Side-chain replacements in a minibinder against an acyl-CoA thioesterase

The target is an acyl-CoA thioesterase from Negativicutes, possibly a single domain of it: MEKETIIENLRALYHTNPFVRLLDIFIDDAGPGIAKSHMVVRPELVNMAGYLHGGALETLVDNLCGVAGRTLGKDVVTQNISLSYIKNIKEGDTAHAEVHVLHSGSHTLVMKFDAVSDSGALLCEGTATMFVMRTDENFTNIWDEGSSSIG

The starting design is a 69-residue helical minibinder: SLFKFMLSMLSALRDVPDEPAVEAAEKGLKPSGLDASPEVMERFRAVHRHYSATGDMTELRAFVREAVQ

Backbone model:
Amino acid sequence: MEKETIIENLRALYHTNPFVRLLDIFIDDAGPGIAKSHMVVRPELVNMAGYLHGGALETLVDNLCGVAGRTLGKDVVTQNISLSYIKNIKEGDTAHAEVHVLHSGSHTLVMKFDAVSDSGALLCEGTATMFVMRTDENFTNIWDEGSSSIG
Amino acid sequence: SLFKFMLSMLSALRDVPDEPAVEAAEKGLKPSGLDASPEVMERFRAVHRHYSATGDMTELRAFVREAVQ
């Protein structure tokens, strides 16, 4: 399966989430146990000080953890996110998030993540534990046809 | 395989309401090179409604099989 076809289908799936649409979160890339997204800092997403709301940045990362789990055929819910806010950005900048699955178990996934600004400034980093609700074996085999990077 | 991939993607829509599920399915079928005509999408709506309500994948599996032929 071509990578772009997989990514377009992931975009279609996650676009059904009203909160993803509200924040305008966009999936840039995906692979086995890896996903990348961005979110433009619109005026509606800033806090009282004019900086990107910490909750919006957390949502970008949390959604991407779900995407990364699905790249391994795992339908997950967030059990825990431990996030450190480092630098922040204002309206007009963009947050670029990346998630890597560190451990893929039958019941839990462990992930690391970060997000950076357009200039490369570190906005946040941390880890997440995801609970596996079900495993879709059909999706996990999709990477075998065109990728060996993680599998 | 395209069959397994499409079955996986469409089955993930189980808890999505009919209208956004139909929209997502259309946006997935087209880049996959599959028929997403209004007639096909109306059939998907009926299939999704049954799948969403019951969890029974029989009709969904048949829909995907026909789509990838």

Every structure and outcome here is a computed prediction, unverified by experiment.

On the binder's first helix, F5 lies against target M1, I6, N9, F139 and I142, M9 meets target N9, L10, L13 and F139, and S8 hydrogen-bonds to target D136. On its second helix, S32 and the backbone of G28 hydrogen-bond to target N9. Each round modifies the parent sequence, meaning the best design so far, and is compared with it.

Round 1 combines L2R and F5Q, and the result is expected to be a much weaker binder. No reliable pose emerges. Both residues lay against target M1, so polar replacements probably suit this largely hydrophobic patch poorly.

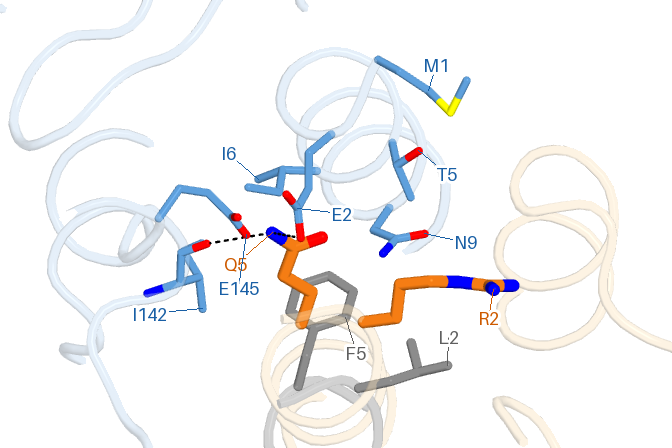
Binder F5Q and L2R near target M1, I6 and I142, with old side chains gray, new ones orange and target residues blue. These views use one predicted model apiece and draw its polar contacts as dashes; the description keeps to bonds found in a majority of the models.

Round 2 tries M6F and A12R, for which the expectation is a weaker binder. Binder position 6 only grazes target N9 either way. The arginine keeps alanine's contact with target L13 and forms salt bridges to target D75 and D136, but approaches positively charged target R70 and R134. That repulsion, or the loss of binder S32's hydrogen bond, may outweigh the gain.

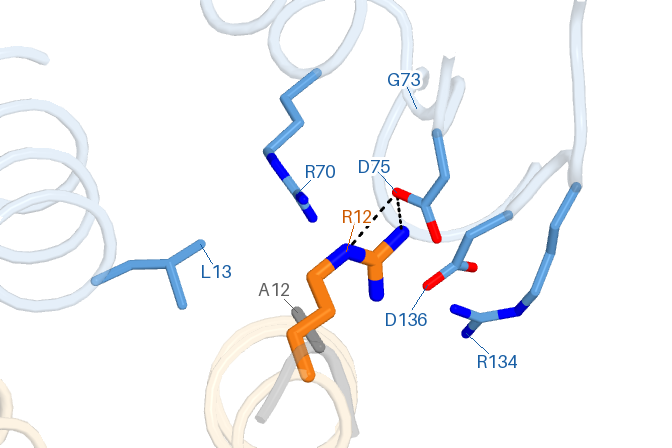
Binder A12R among target L13, R70, D75, R134 and D136.

In round 3, F5L, S8M, M9R and L13I are expected to make a much weaker binder. The model cannot place it confidently. Methionine lacks the hydroxyl that bonded to target D136, and arginine brings charge toward target L10, L13 and F139; either could contribute.

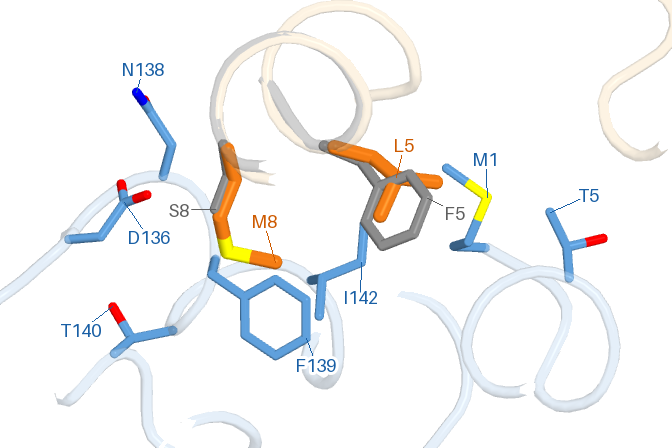
Binder F5L and S8M, laid onto the parent's pose, near target M1, D136 and F139.

Round 4 brings S1T, K4R, M6F and A24Q, and a much weaker binder is expected. The pose becomes uncertain. Binder K4 rested on target N138 and A24 on target A12, where glutamine may not fit, but no single cause can be identified.

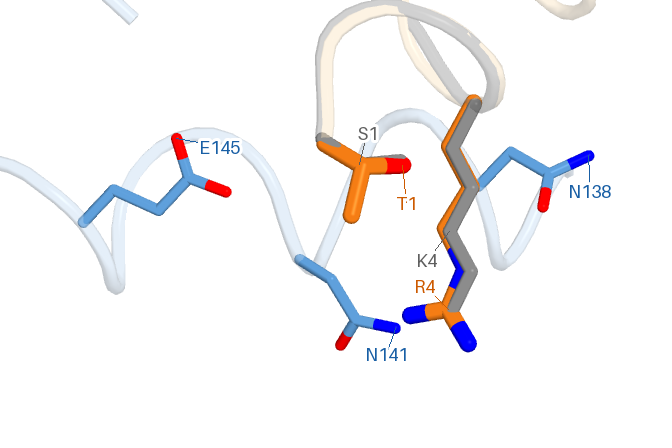
Binder K4R and S1T, laid onto the parent's pose, near target N138, N141 and E145.

Round 5 pairs F5L with K27R, giving what is expected to be a stronger binder. Leucine keeps phenylalanine's hydrophobic partners and adds target T5. Arginine settles against target A12 and H15, which lysine only brushed, and hydrogen-bonds to the histidine. Although binder G28 loses its backbone bond and A24 its packing, both replacements enter the parent sequence.

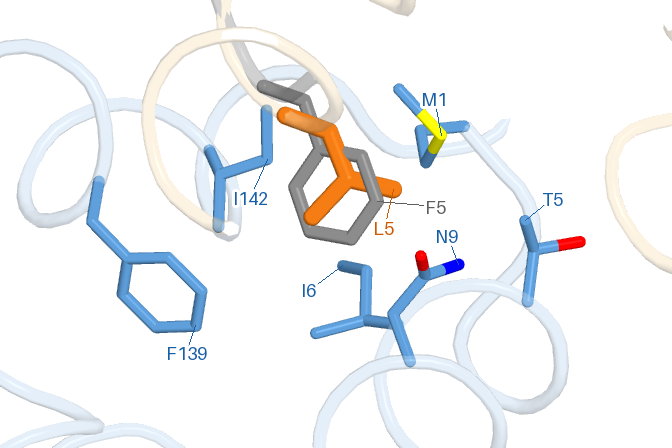
Binder F5L among target M1, T5, I6, N9, F139 and I142.

With L5W, V16A, E23S and G28E, round 6 is expected to yield a much weaker binder. It has no dependable pose. Tryptophan may overfill leucine's site, alanine offers less to target T16, and glutamate puts charge beside target N9 and A12. Binder E23 had no lasting contact.

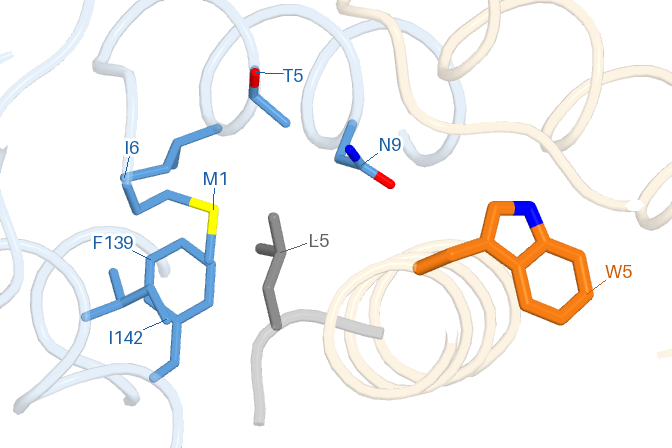
Binder L5W, laid onto the parent's pose, among target M1, I6, F139 and I142.

Round 7 makes A24E alone, and this is expected to be a much weaker binder. No convincing complex forms. The alanine sat close to target A12 and T16 with little contact, which suggests a gap too tight or too sheltered for a long, charged side chain.

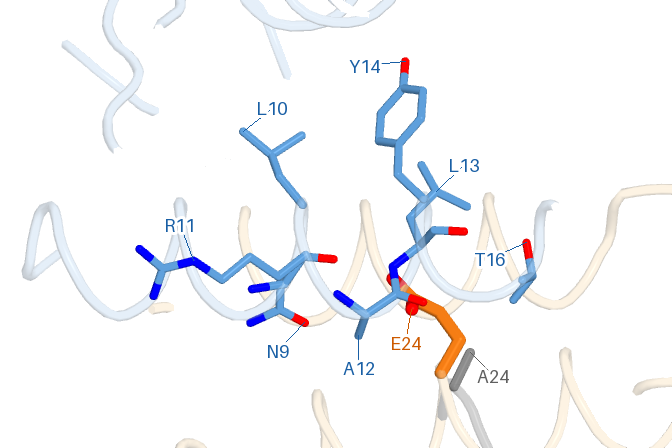
Binder A24E, laid onto the parent's pose, near target A12, L13 and T16.

Round 8 restores lysine with R27K and is expected to give an equally strong binder. The hydrogen bond to target H15 and the packing on target A12 and H15 fade at no apparent cost, pointing to F5L as the source of round 5's gain. The parent sequence keeps R27.

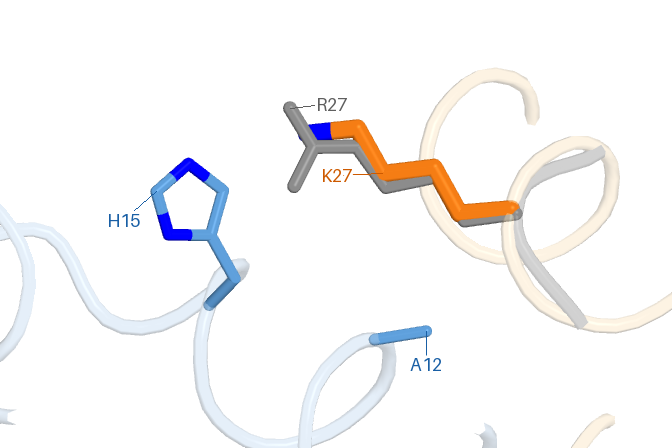
Binder R27K beside target A12 and H15.

Round 9 joins R27K to S32N, and the expected result is a much weaker binder. Lysine again only skims target A12 and H15, while asparagine fails to reproduce serine's hydrogen bond to target N9. Binder L2 and P31 also loosen from target M1 and E8.

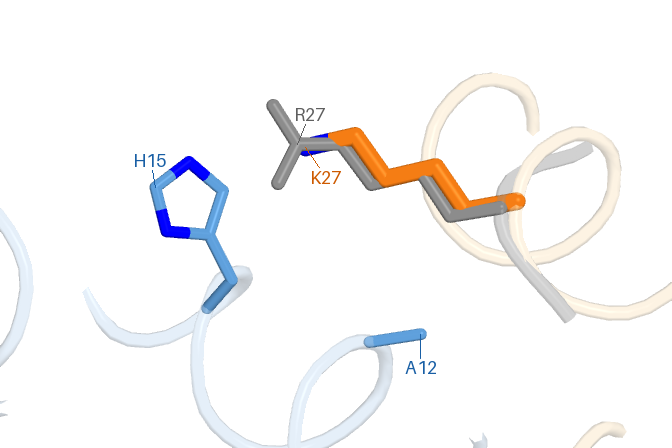
Binder R27K near target A12 and H15.

In round 10, S32N by itself is expected to make a much weaker binder. The same bond and the same L2 and P31 contacts vanish, although binder M9 gains target A12. This replacement suffices to explain round 9; in this parent sequence, serine's bond seems to steady the interface.

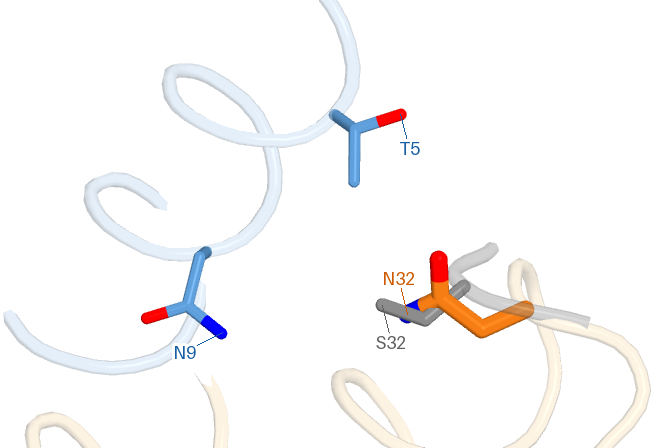
Binder S32N near target T5 and N9.

Round 11 introduces L5F, M9E, V40I and A46E, with a much weaker binder expected. Its placement is unresolved. Phenylalanine was tolerated at the start, and binder positions 40 and 46 make no steady contact, so suspicion falls on glutamate replacing the methionine against target N9 and F139.

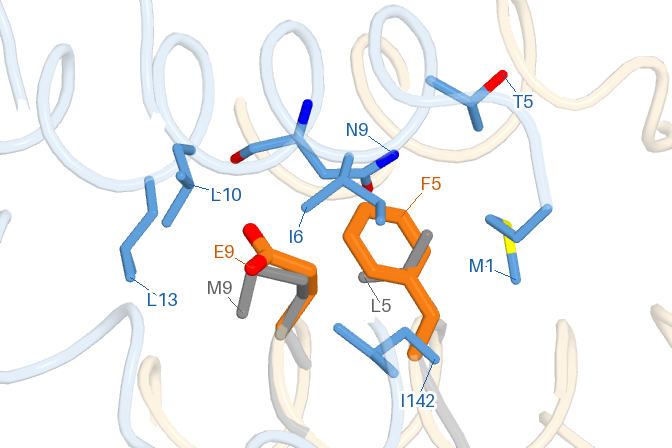
Binder L5F and M9E, laid onto the parent's pose, near target I6, N9, L10 and L13.

Round 12 combines G28M, S32N, S52A and V68A into what is expected to be a stronger binder. Methionine covers target N9, A12 and L13, where glycine offered almost nothing. Binder N32 again lacks the hydrogen bond, L5 loses target T5, I6 and N9, and positions 52 and 68 stay clear of the target. The new packing plausibly compensates, though G28M is not tested alone. All four replacements join the parent sequence.

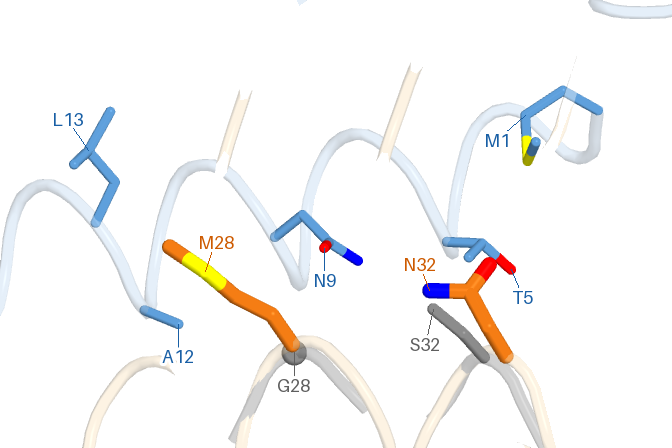
Binder G28M and S32N near target N9, A12 and L13.

From L2A, K4A, A12V and P31V in round 13, a weaker binder is expected. The alanines give up packing on target M1 and N138 and the salt bridge that binder K4 now makes with target E145. These losses may outweigh the gains: binder V12 reaches target R70, V31 meets target T5 and E8, and N32 bonds to target N9.

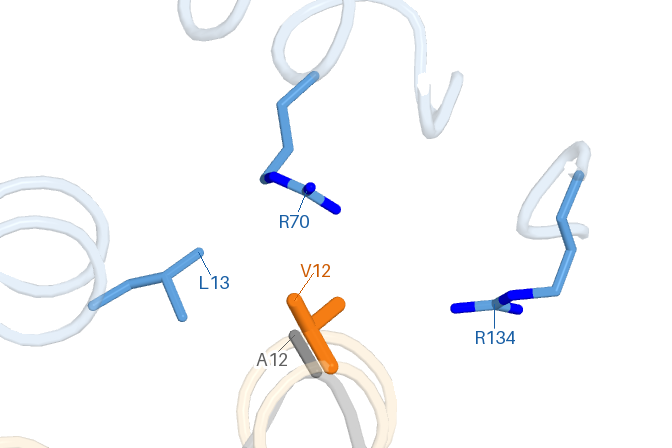
Binder A12V beside target L13, R70 and R134.

Round 14 tests S1N with L5Y, and the variant is expected to be a weaker binder. Binder position 1 loses its backbone hydrogen bond to target E145. Tyrosine hydrogen-bonds to target N9, but binder positions 5, 8 and 9 all lose their packing on target F139, perhaps displaced by the larger ring.

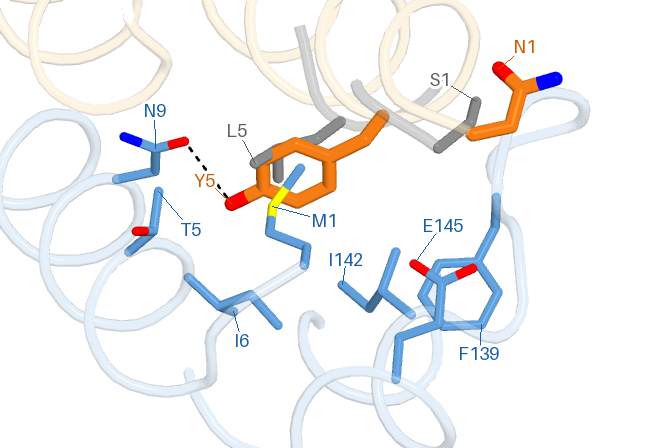
Binder L5Y and S1N near target M1, N9, F139 and E145.

Round 15's P20T and R27Y are expected to leave a binder of similar strength. Threonine closes on target T16, while tyrosine gives up arginine's packing on target A12 and H15. The effects may be small or may cancel, and the parent sequence stands.

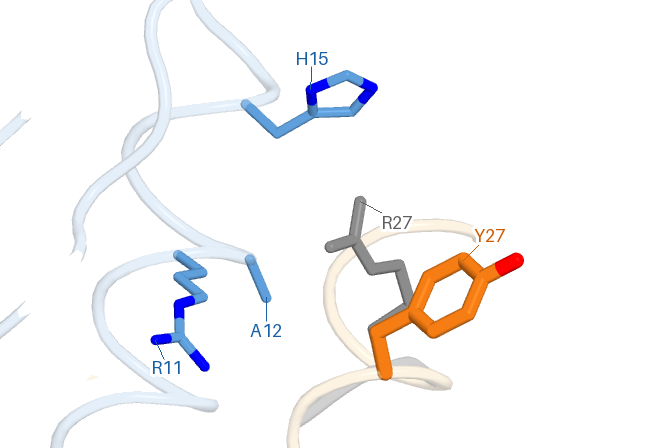
Binder R27Y near target R11, A12 and H15.

Round 16 makes the single replacement P31A, expected to produce a stronger binder. Alanine rests on target E8, which proline only grazed. Binder L5 regains target N9 and N32 hydrogen-bonds to it, though R27 leaves target H15. Removing a proline may let the helix seat more regularly. The parent sequence takes A31.

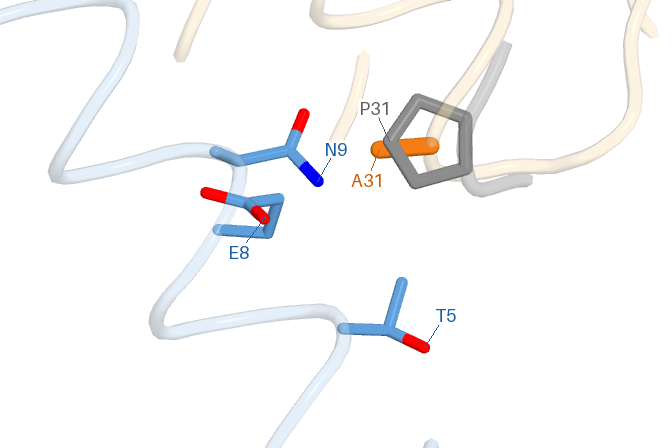
Binder P31A near target T5, E8 and N9.

In round 17, M28Y and N32Y give what is expected to be a much weaker binder. Binder Y32 retains the hydrogen bond to target N9 and adds packing, but Y28 misses target L13, and binder L5 slips off target N9. Two rings may crowd this spot, though the contacts explain the size of the drop poorly.

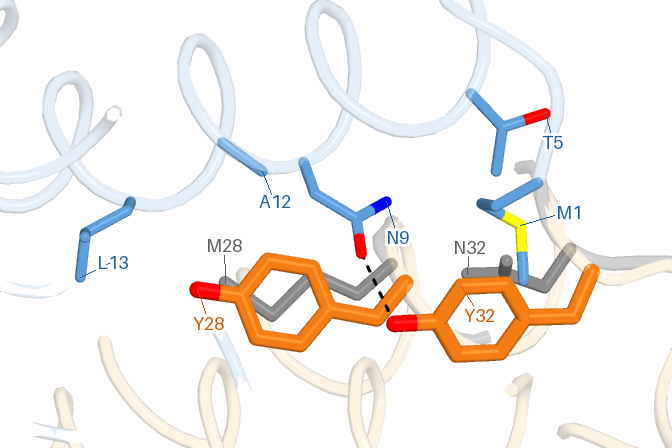
Binder M28Y and N32Y near target T5, N9, A12 and L13.

The best design overall comes from round 16 and carries F5L, K27R, G28M, P31A, S32N, S52A and V68A: SLFKLMLSMLSALRDVPDEPAVEAAERMLKANGLDASPEVMERFRAVHRHYAATGDMTELRAFVREAAQ

It is expected to be a much stronger binder than the starting design, and its interface is modelled with confidence.

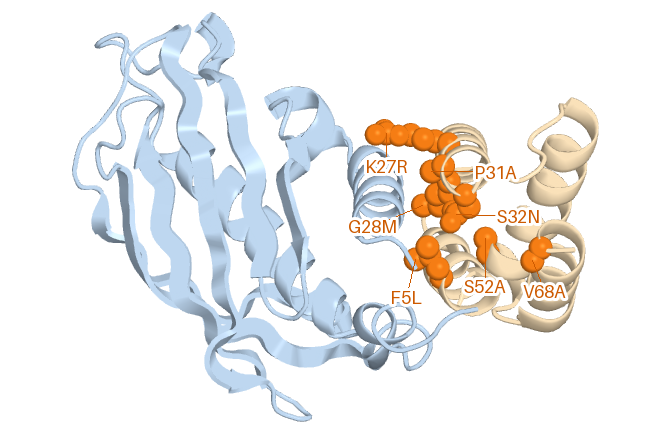
The final complex, with the target pale blue, the binder pale orange and side chains that differ from the start as orange spheres.

The predictions favor medium-sized hydrophobic side chains at the centre of the binder's interface: L5 against target M1 and F139, M9 against target L10, L13 and F139, and M28 across target N9, A12 and L13. Binder L2 adds packing on target M1. Small residues suit binder positions 12, 24 and 31.

Around that centre, the favored design bonds binder S8 to target D136, and K4 and the S1 backbone to target E145. Binder position 32 supplies a hydrogen bond to target N9, with asparagine faring well only alongside M28. Position 27 appears tolerant, although its arginine ends in a salt bridge with target E8.

The predictions argue against glutamate at binder position 24 and, less firmly because those replacements came in groups, against charge at 9, 12 or 28, glutamine, tyrosine or tryptophan at 5, and paired tyrosines at 28 and 32.